# Reading a nanobody interface with a DUF6879 protein

A tryptophan set in a loop marks this site on a DUF6879 domain-containing protein from Actinomycetes. The site also takes in helices rich in aromatic side chains, along with several acidic residues. The binder is a nanobody (VHH).

Target sequence: MGTPLTNEKFEDLLAAATSSAVHLELRDAYMADASFVAWLETGDVSTDANDEWWISTVGKAVSRGVDVRRARIVSEPLSDYTRWLWECTDSVNLTAGEQVRWLPRHRSAGLLTPPSDFWVFDSAVLVWNHFAGDGEWAGNEVTRDKSLVAQCSTAFAAVWQRAIDHGEYRPS

Starting binder: QLQLVESGGGLVQAGGSMRLSCAASGTIINYAVGWHRQAPGKQRELVAKIIGGKTDYDDSVKGRFTISRDNTKNTVYLQMNSLKVEDTAVYYCAAQVSKYIPSLYWGQGTQVTVSS

Backbone model:
């Protein structure tokens, strides 16, 4: 039974990164938080303290020249959760300096992806993010296994090549 | 980095009340914050969570437990009333931010023991 990865480990990995940090997201919903609830109630997308933390943290890495990319495989029509993420992406993720792309799941035929969300840092460190069926957090695992890292890097690149840049993505 | 410290646990007789506190080292206003518990030999289970102004409870504690938050103190509380022996567990506080990375911060836990 593994111990969940804390933000300190993620922050350490990102701070240590020198070339790249890539993230593949596979789910239509994750854990809700206060910002999502506010959006459901009022449509509010204003930035909050968590957003500022993300922008600062990622912005430091981008300032050092780290290439930060996020690929989101989503089902269409978008869930409330992924529509909220889509509405926040410009002011949060792009402002932080991430490149973000979207891939509708029905257009992902023929791609081989691992079953869990992940980050890969510097093509060397793989972090698995695990979720329960209801989207609740189930833990993280960190590995430097070269074969797994290479397979996930290849999967990310294949998704990335097919995915649509955020500025061009128009969800239905 | 966010640190969580639980307090307020101890020994209580069945039917009694107890309030747990989860103090955070920084701002948690936009986190989803939950109390989980783990009884001996059991898996950790979510008991109550607070997200914005909304609360949610496991059926086993509805009407008996109340989760609340004081954002000026960065503290979340679990008020436990009408305690039963089956509420005996280590209680953990967790705070989650899901938008960017799945991040879960856990406290070290506080023991609650309900005696008959």
């Amino acid at each position: 039974m593994g111990t969940p990865l804390t933000n300190e480990k993620f922050e350490d990995l990102l701070a240590a990164a020198t070339s790249s940090a890539v993230h593949l997201e596979l789910r239509d919903a994750y854990m809700a938080d206060a910002s999502f609830v506010a959006w459901l109630e009022t449509g509010d997308v204003s930035t909050d303290a968590n957003d500022e933390w993300w922008i600062s943290t990622v912005g430091k890495a981008v300032s050092r020249g780290v290439d930060v990319r996020r690929a989101r495989i989503v089902s269409e029509p978008l869930s409330d959760y992924t529509r909220w993420l889509w509405e926040c992406t410009d002011s949060v993720n792009l402002t932080a300096g991430e490149q973000v792309r979207w891939l509708p799941r029905h257009r992902s035929a023929g791609l081989l992806t691992p079953p869990s969300d992940f980050w890969v840092f510097d093509s060397a460190v793989l972090v698995w993010n695990h979720f329960a069926g209801d989207g609740e957090w189930a833990g993280n695992e960190v590995t430097r296994d070269k074969s797994l890292v290479a397979q996930c890097s290849t999967a990310f690149a294949a998704v990335w090549q097919r995915a649509i840049d955020h500025g061009e993505y128009r969800p239905s | 980095q966010l640190q969580l410290v639980e307090s307020g646990g101890g020994l209580v007789q069945a039917g009694g009340s107890m309030r747990l506190s989860c103090a955070a080292s920084g701002t948690i206003i936009n986190y989803a914050v939950g109390w989980h518990r783990q009884a001996p030999g059991k898996q950790r289970e979510l008991v109550a969570k607070i997200i914005g102004g909304k609360t949610d409870y496991d059926d086993s504690v509805k009407g008996r437990f109340t989760i609340s938050r004081d954002n000026t103190k960065n503290t979340v509380y679990l008020q436990m009333n009408s305690l039963k022996v089956e509420d005996t567990a280590v209680y953990y506080c967790a705070a989650q931010v899901s938008k960017y990375i799945p991040s879960l911060y856990w406290g070290q836990g506080t023991q609650v023991t309900v005696s008959s």

All structures and outcomes here are computed rather than measured, with each effect judged by comparing how a structure prediction model rates the interfaces. Residues are numbered sequentially along each chain, without an antibody numbering scheme. Every substitution is in the binder and is made on the best design so far.

## Contacts across the binding loops

Binder Y31, in CDR1, rests against target N50. What does Y31->V do?

Result: The substitution is predicted to be damaging, and the starting design is kept. The variant cannot be placed reliably on the target, so its contacts are unknown. Valine may be too short to cover the surface that the tyrosine ring reaches.

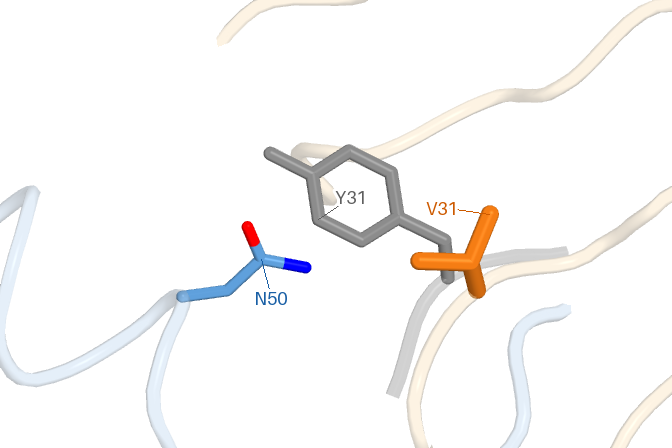
Y31->V beside target N50, with the old side chain gray, the new one orange and target residues blue. Here and below, any dashes link polar atoms that lie close in one sampled model; a bond that most other predictions lack is treated as absent in the text.

In CDR3, binder S98 lies against target M31 and hydrogen bonds to its backbone and to target Y81. How does S98->L fare?

Result: Leucine is predicted to be tolerated, with no clear gain, so serine stays. L98 gives up the hydrogen bonds and packs against target Y30, M31, F131 and W137. The added nonpolar contact plausibly offsets the lost polar bonds.

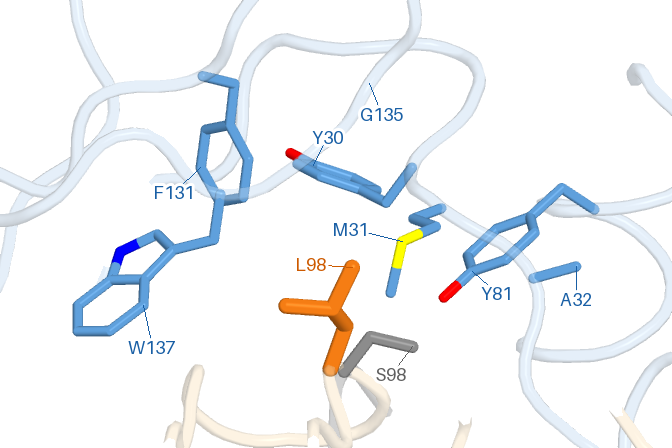
S98->L among target Y30, M31, Y81, F131 and W137.

Binder Y100, also in CDR3, contacts target N50, D51, W54 and V92, and hydrogen bonds to both the side chain and backbone of D51. What follows from Y100->K?

Result: Lysine is predicted to destabilize the complex and is dropped. No dependable binding geometry emerges. Although lysine could in principle pair with target D51, its charge probably suits the nonpolar W54 and V92 poorly.

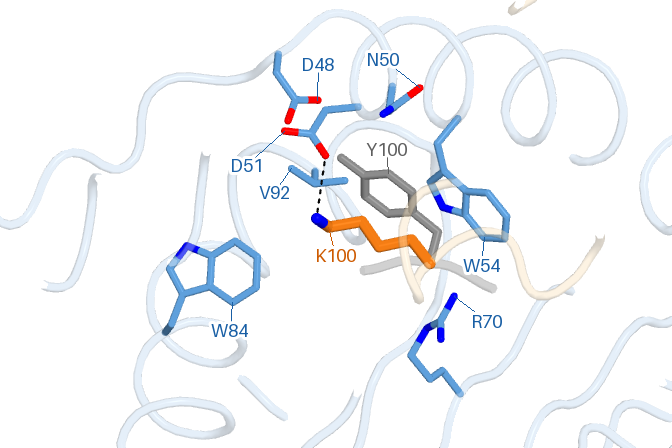
Y100->K with target N50, D51, W54 and V92.

In CDR2, binder I51 sits against target A32, D33 and V37. What is the effect of I51->F?

Result: This change is predicted to be damaging, so isoleucine remains. The model leaves the binder's placement uncertain. One possibility is that a rigid aromatic ring fits this patch of small residues less well than a branched aliphatic chain does.

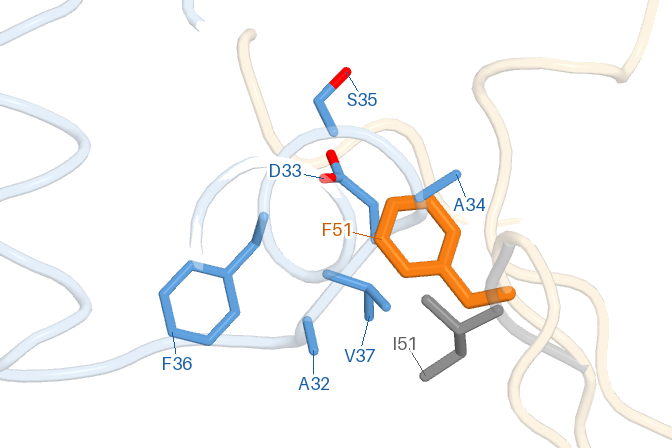
I51->F overlaid on the earlier design's pose, near target A32, D33, A34 and V37.

Binder N30, in CDR1, shares a backbone-to-backbone hydrogen bond with target A34, and both touches and hydrogen bonds to target D48. Binder Y100 still bonds to target D51 beside N50, W54 and V92. What happens with N30->S + Y100->L?

Result: The pair is predicted to stabilize the complex greatly, and this becomes the best design so far. S30 keeps the hydrogen bonds to target A34 and D48. L100 loses the bonds to target D51 but still meets N50, W54 and V92, and its backbone now bonds to target R70. Binder I51 also gains contact with target A34. A compact nonpolar residue at position 100 may let CDR3 settle more closely, though this design alone cannot divide the credit between the substitutions.

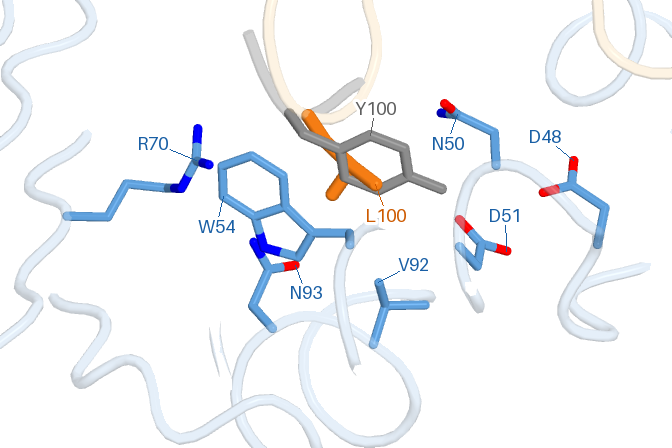
Y100->L with target N50, D51, W54, R70 and V92.

## The target's tryptophans and neighboring loops

Binder L104, late in CDR3, leans on the loop tryptophan, target W137. How does the complex respond to L104->H?

Result: Histidine is predicted to be severely damaging, and leucine is retained. There is no trustworthy pose to inspect, but a polar imidazole is probably a poor replacement for an aliphatic group against the tryptophan.

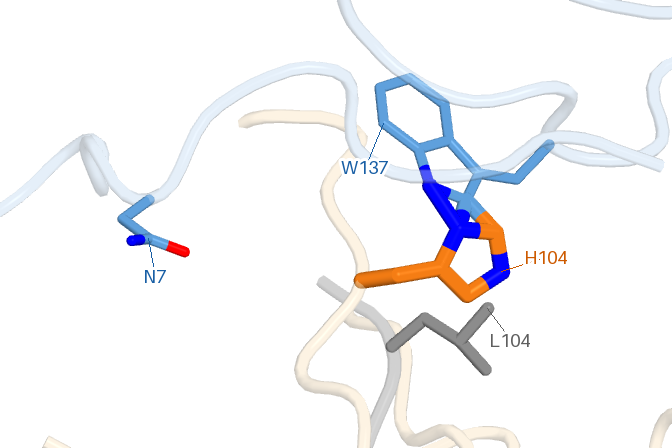
L104->H near target N7 and W137.

Binder L100 contacts target N50, W54 and V92, with its backbone bonded to target R70. What does L100->W bring?

Result: It is predicted to destabilize the complex greatly and is not carried forward. W100 hydrogen bonds to target D51 and touches W54, L85, C88, V92 and N93, but the binder shifts. Binder S30 loses its backbone bond to target A34, and binder I51 leaves target A34 and V37. New contacts, from binder Y31 to target D33 and binder Y105 to target E11, apparently do not compensate. The bulky indole seems to gain local packing at the expense of the other loops.

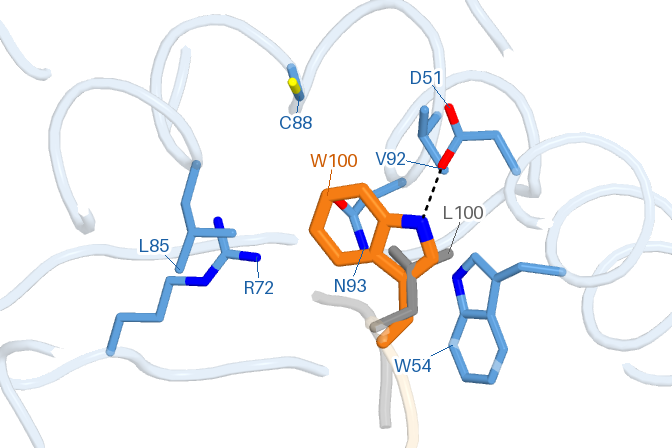
L100->W among target D51, W54, L85, C88, V92 and N93.

Binder K49, in CDR2, forms a salt bridge with target E136 in the starting design but only grazes it in the best design so far. What comes of K49->H?

Result: The substitution is predicted to be highly damaging, so lysine stays. The variant has no well-defined placement. Histidine is shorter and mostly uncharged, which could weaken attraction to the glutamate, but so faint a contact does not explain so large an effect.

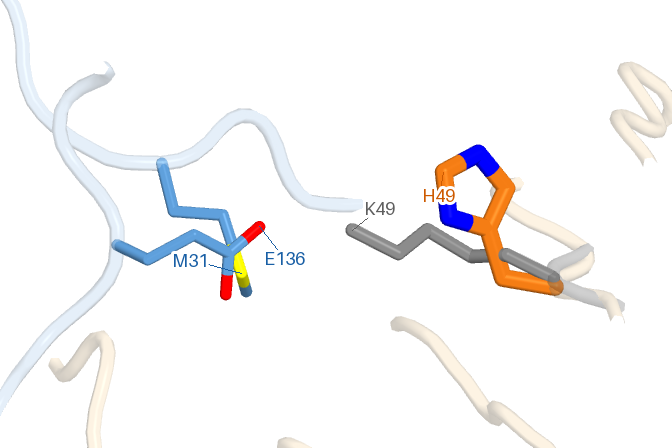
K49->H overlaid on the earlier design's pose, with target M31 and E136.

Binder S98 now makes only glancing contact with target Y30, M31, D33 and Y81. How does S98->W compare?

Result: Tryptophan is predicted to destabilize the complex sharply and is set aside. W98 packs against target Y30, M31 and A32, and binder S103 and Y105 gain hydrogen bonds to target N7. However, binder P102 loses target F131. Since leucine is tolerated here in the starting design, the larger ring may exceed the available room and displace nearby CDR3 residues.

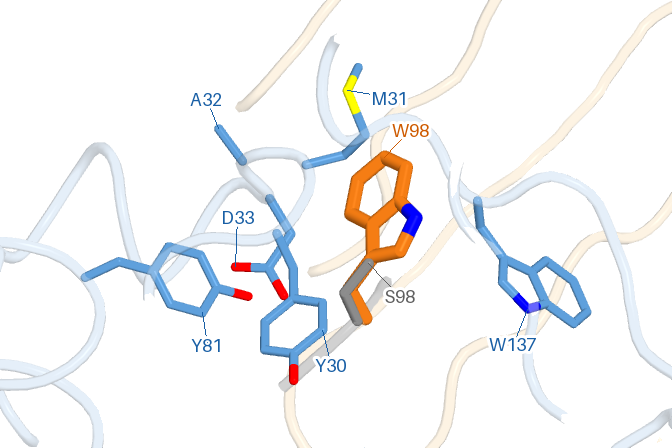
S98->W beside target Y30, M31, A32, D33 and Y81.

Binder I51 now lies across target D33, A34 and V37. What is expected of I51->Y?

Result: This design is predicted to be strongly damaging to the interface, and I51 is kept. Y51 rests on target A32 instead, and the pose moves. Binder Q96 gains target W137, but binder L100 loses its backbone bond to target R70 and binder I101 loses target W119. Together with the phenylalanine design, this suggests that aromatic rings fit poorly here, with consequences that can reach CDR3.

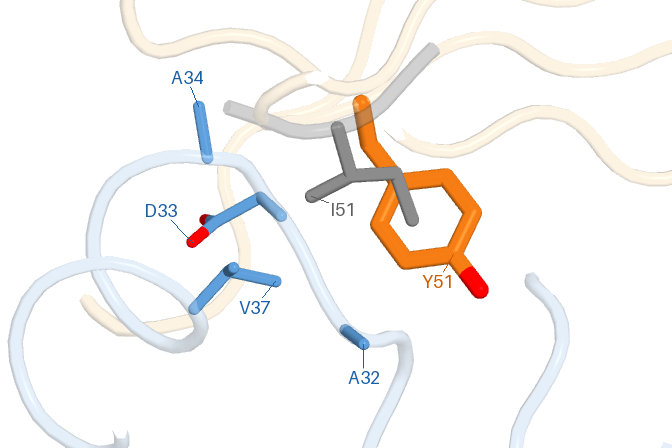
I51->Y with target A32, D33, A34 and V37.

While binder I51 covers target D33, A34 and V37, binder P102 in CDR3 nestles against target N129, F131 and W137. What does I51->V + P102->A do?

Result: Together they are predicted to destabilize the complex severely, and neither is adopted. The model settles on no reliable arrangement. Both substitutions remove nonpolar surface, and alanine also frees a backbone that proline restrains, so either or both could be responsible.

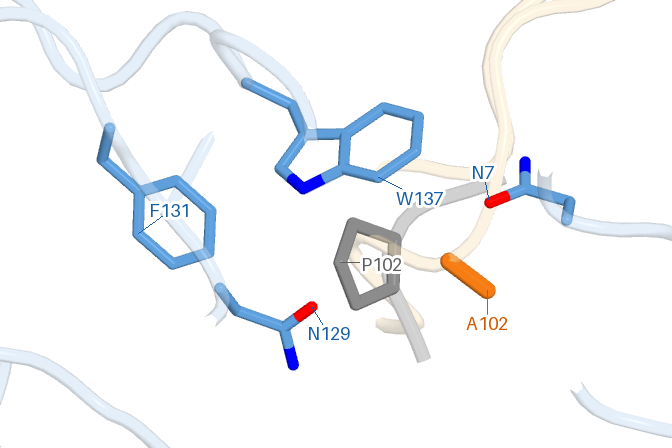
P102->A overlaid on the earlier design's pose, near target N129, F131 and W137.

Binder L104 still has target W137 as its partner. How does L104->I turn out?

Result: Isoleucine is predicted to be tolerated, leaving the ranking essentially unchanged, so L104 stays. I104 only brushes the tryptophan, and binder I51 loses target D33. Meanwhile, the backbones of binder S98 and K99 bond to target D33, and binder V97 meets target N50. These changes may cancel out. The contrast with histidine suggests that aliphatic character matters more here than exact branching.

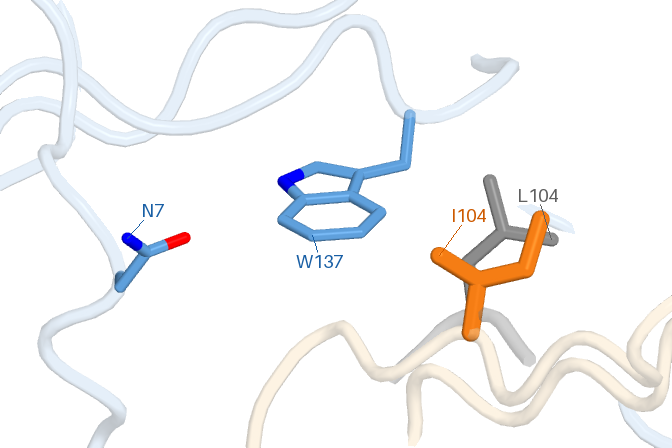
L104->I near target N7 and W137.

## Along CDR3

Binder K99 forms a salt bridge with target D51 and lies along target W84 and C88. Binder I101 sits among target F10, W53, W54 and W119. What is the outcome of K99->Y + I101->F?

Result: The combination is predicted to be very damaging and is discarded. Its contacts cannot be assigned with confidence. Tyrosine cannot preserve the salt bridge, and phenylalanine may crowd the aromatic cluster, but their separate effects are unknown.

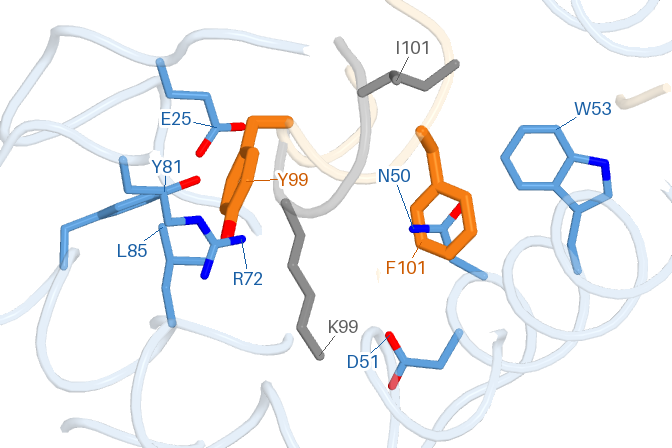
K99->Y + I101->F overlaid on the earlier design's pose, with target N50, D51, W53, Y81 and L85.

Binder S98 remains in light contact with target Y30, M31, D33 and Y81. What happens with S98->G?

Result: Glycine is predicted to be advantageous and joins the best design so far. G98 skims the same target residues, while binder P102 gains target M31 and loses target N129. These contacts do not clearly explain the gain. Glycine may allow a backbone conformation that is harder to adopt with a side chain present.

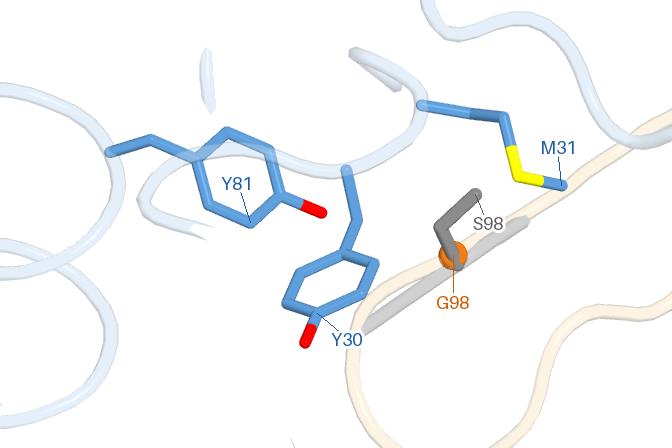
S98->G beside target Y30, M31 and Y81.

Binder Q96, early in CDR3, touches target M31 and at this stage hydrogen bonds to target E136. How does Q96->Y fare?

Result: Tyrosine is predicted to stabilize the complex and is carried forward. Y96 gives up the bond to target E136 and packs against both M31 and W137. Binder S30 gains hydrogen bonds to target S35 and D48, and the backbone of binder G98 bonds to target D33, although binder P102 leaves target M31. A ring probably complements the methionine and tryptophan better than a flexible amide does.

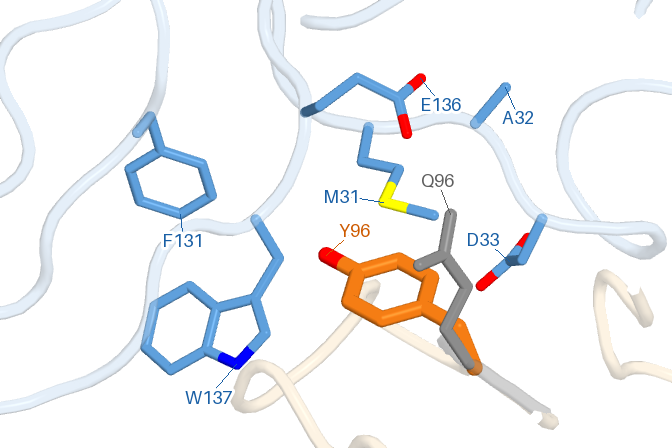
Q96->Y among target M31, F131, E136 and W137.

In this new setting, binder L100 contacts target W54 and V92 and keeps its backbone bond to target R70. What does L100->Y, a return to the starting residue, do?

Result: The reversal is predicted to be damaging, so leucine stays. Y100 keeps those interactions, adds target N50, D51 and N93, and hydrogen bonds to D51. Binder V97 gains target N50, while binder K99 loses its packing against target D51. Tyrosine may compete with that lysine for space. This comparison isolates position 100 and supports a role for leucine in the earlier paired gain.

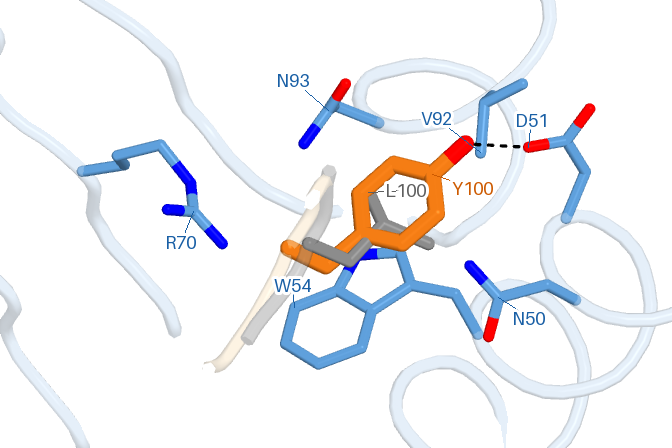
L100->Y with target N50, D51, W54, R70, V92 and N93.

Starting again from binder L100 against target W54, V92 and R70, what is the effect of L100->H?

Result: Histidine is predicted to destabilize the complex and is not kept. H100 retains those partners, touches target N50 and hydrogen bonds to target D51, and binder V97 also reaches N50. The contacts alone do not account for the decline. Tyrosine, tryptophan and histidine all bond to D51 yet rank below leucine, suggesting that a compact nonpolar fit matters more than this bond.

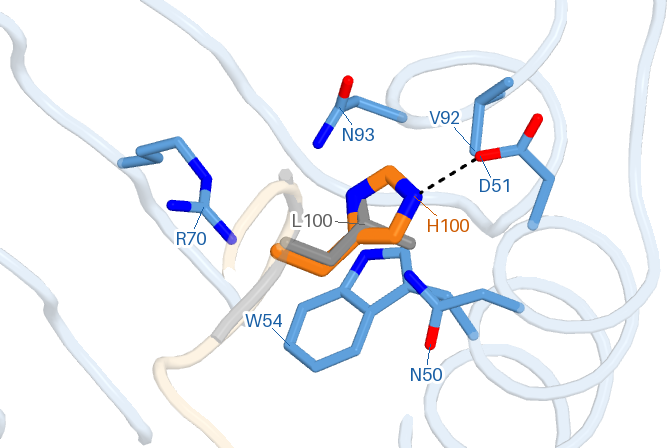
L100->H with target N50, D51, W54, R70 and V92.

Binder Y96 lies against target M31 and W137. What follows when Y96->F removes its hydroxyl?

Result: The change is predicted to be neutral, and Y96 is retained. F96 keeps both partners, though binder K99 loses its packing against target D51. The ring therefore appears to supply the benefit at this position, with little help from the hydroxyl.

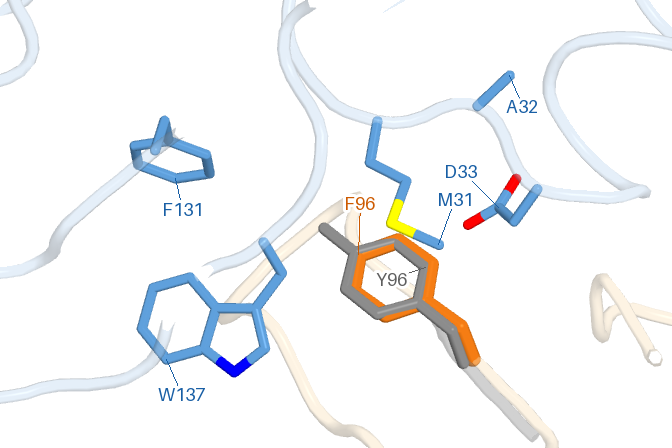
Y96->F near target M31, F131 and W137.

## The whole interface

The best design overall carries N30->S + Q96->Y + S98->G + Y100->L. This set is predicted to stabilize the complex greatly relative to the start, and the interface is modelled with confidence.

Final binder: QLQLVESGGGLVQAGGSMRLSCAASGTIISYAVGWHRQAPGKQRELVAKIIGGKTDYDDSVKGRFTISRDNTKNTVYLQMNSLKVEDTAVYYCAAYVGKLIPSLYWGQGTQVTVSS

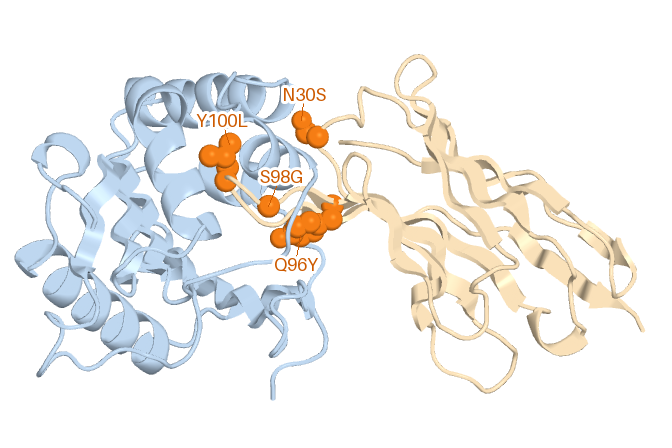
The final complex, with the target pale blue, the binder pale orange and side chains that differ from the start as orange spheres.

The predictions favor a binder whose CDR3 covers the target's nonpolar surfaces with side chains of matched size. At position 100 they favor leucine against target W54 and V92, with the backbone bonded to R70. Around target W137, they favor an aromatic ring at binder position 96 and leucine or isoleucine at 104. Glycine is preferred at 98. Binder K99 pairs with target D51, binder I101 occupies the aromatic cluster, and binder P102 meets target F131 and W137. These are reasonable to keep, although each is tested only in a paired substitution.

Outside CDR3, the predictions favor keeping binder Y31, K49 and I51, the last against target D33, A34 and V37. Binder S30 supplies hydrogen bonds to target A34, S35 and D48, though its own contribution is not isolated.

On the binder, they disfavor aromatic rings at 51, tryptophan at 98, lysine or aromatic side chains at 100, valine at 31, and histidine at 49 or 104. Extra contacts from a larger side chain are not in themselves predicted to help, especially when they come at the cost of contacts made by the rest of the binder.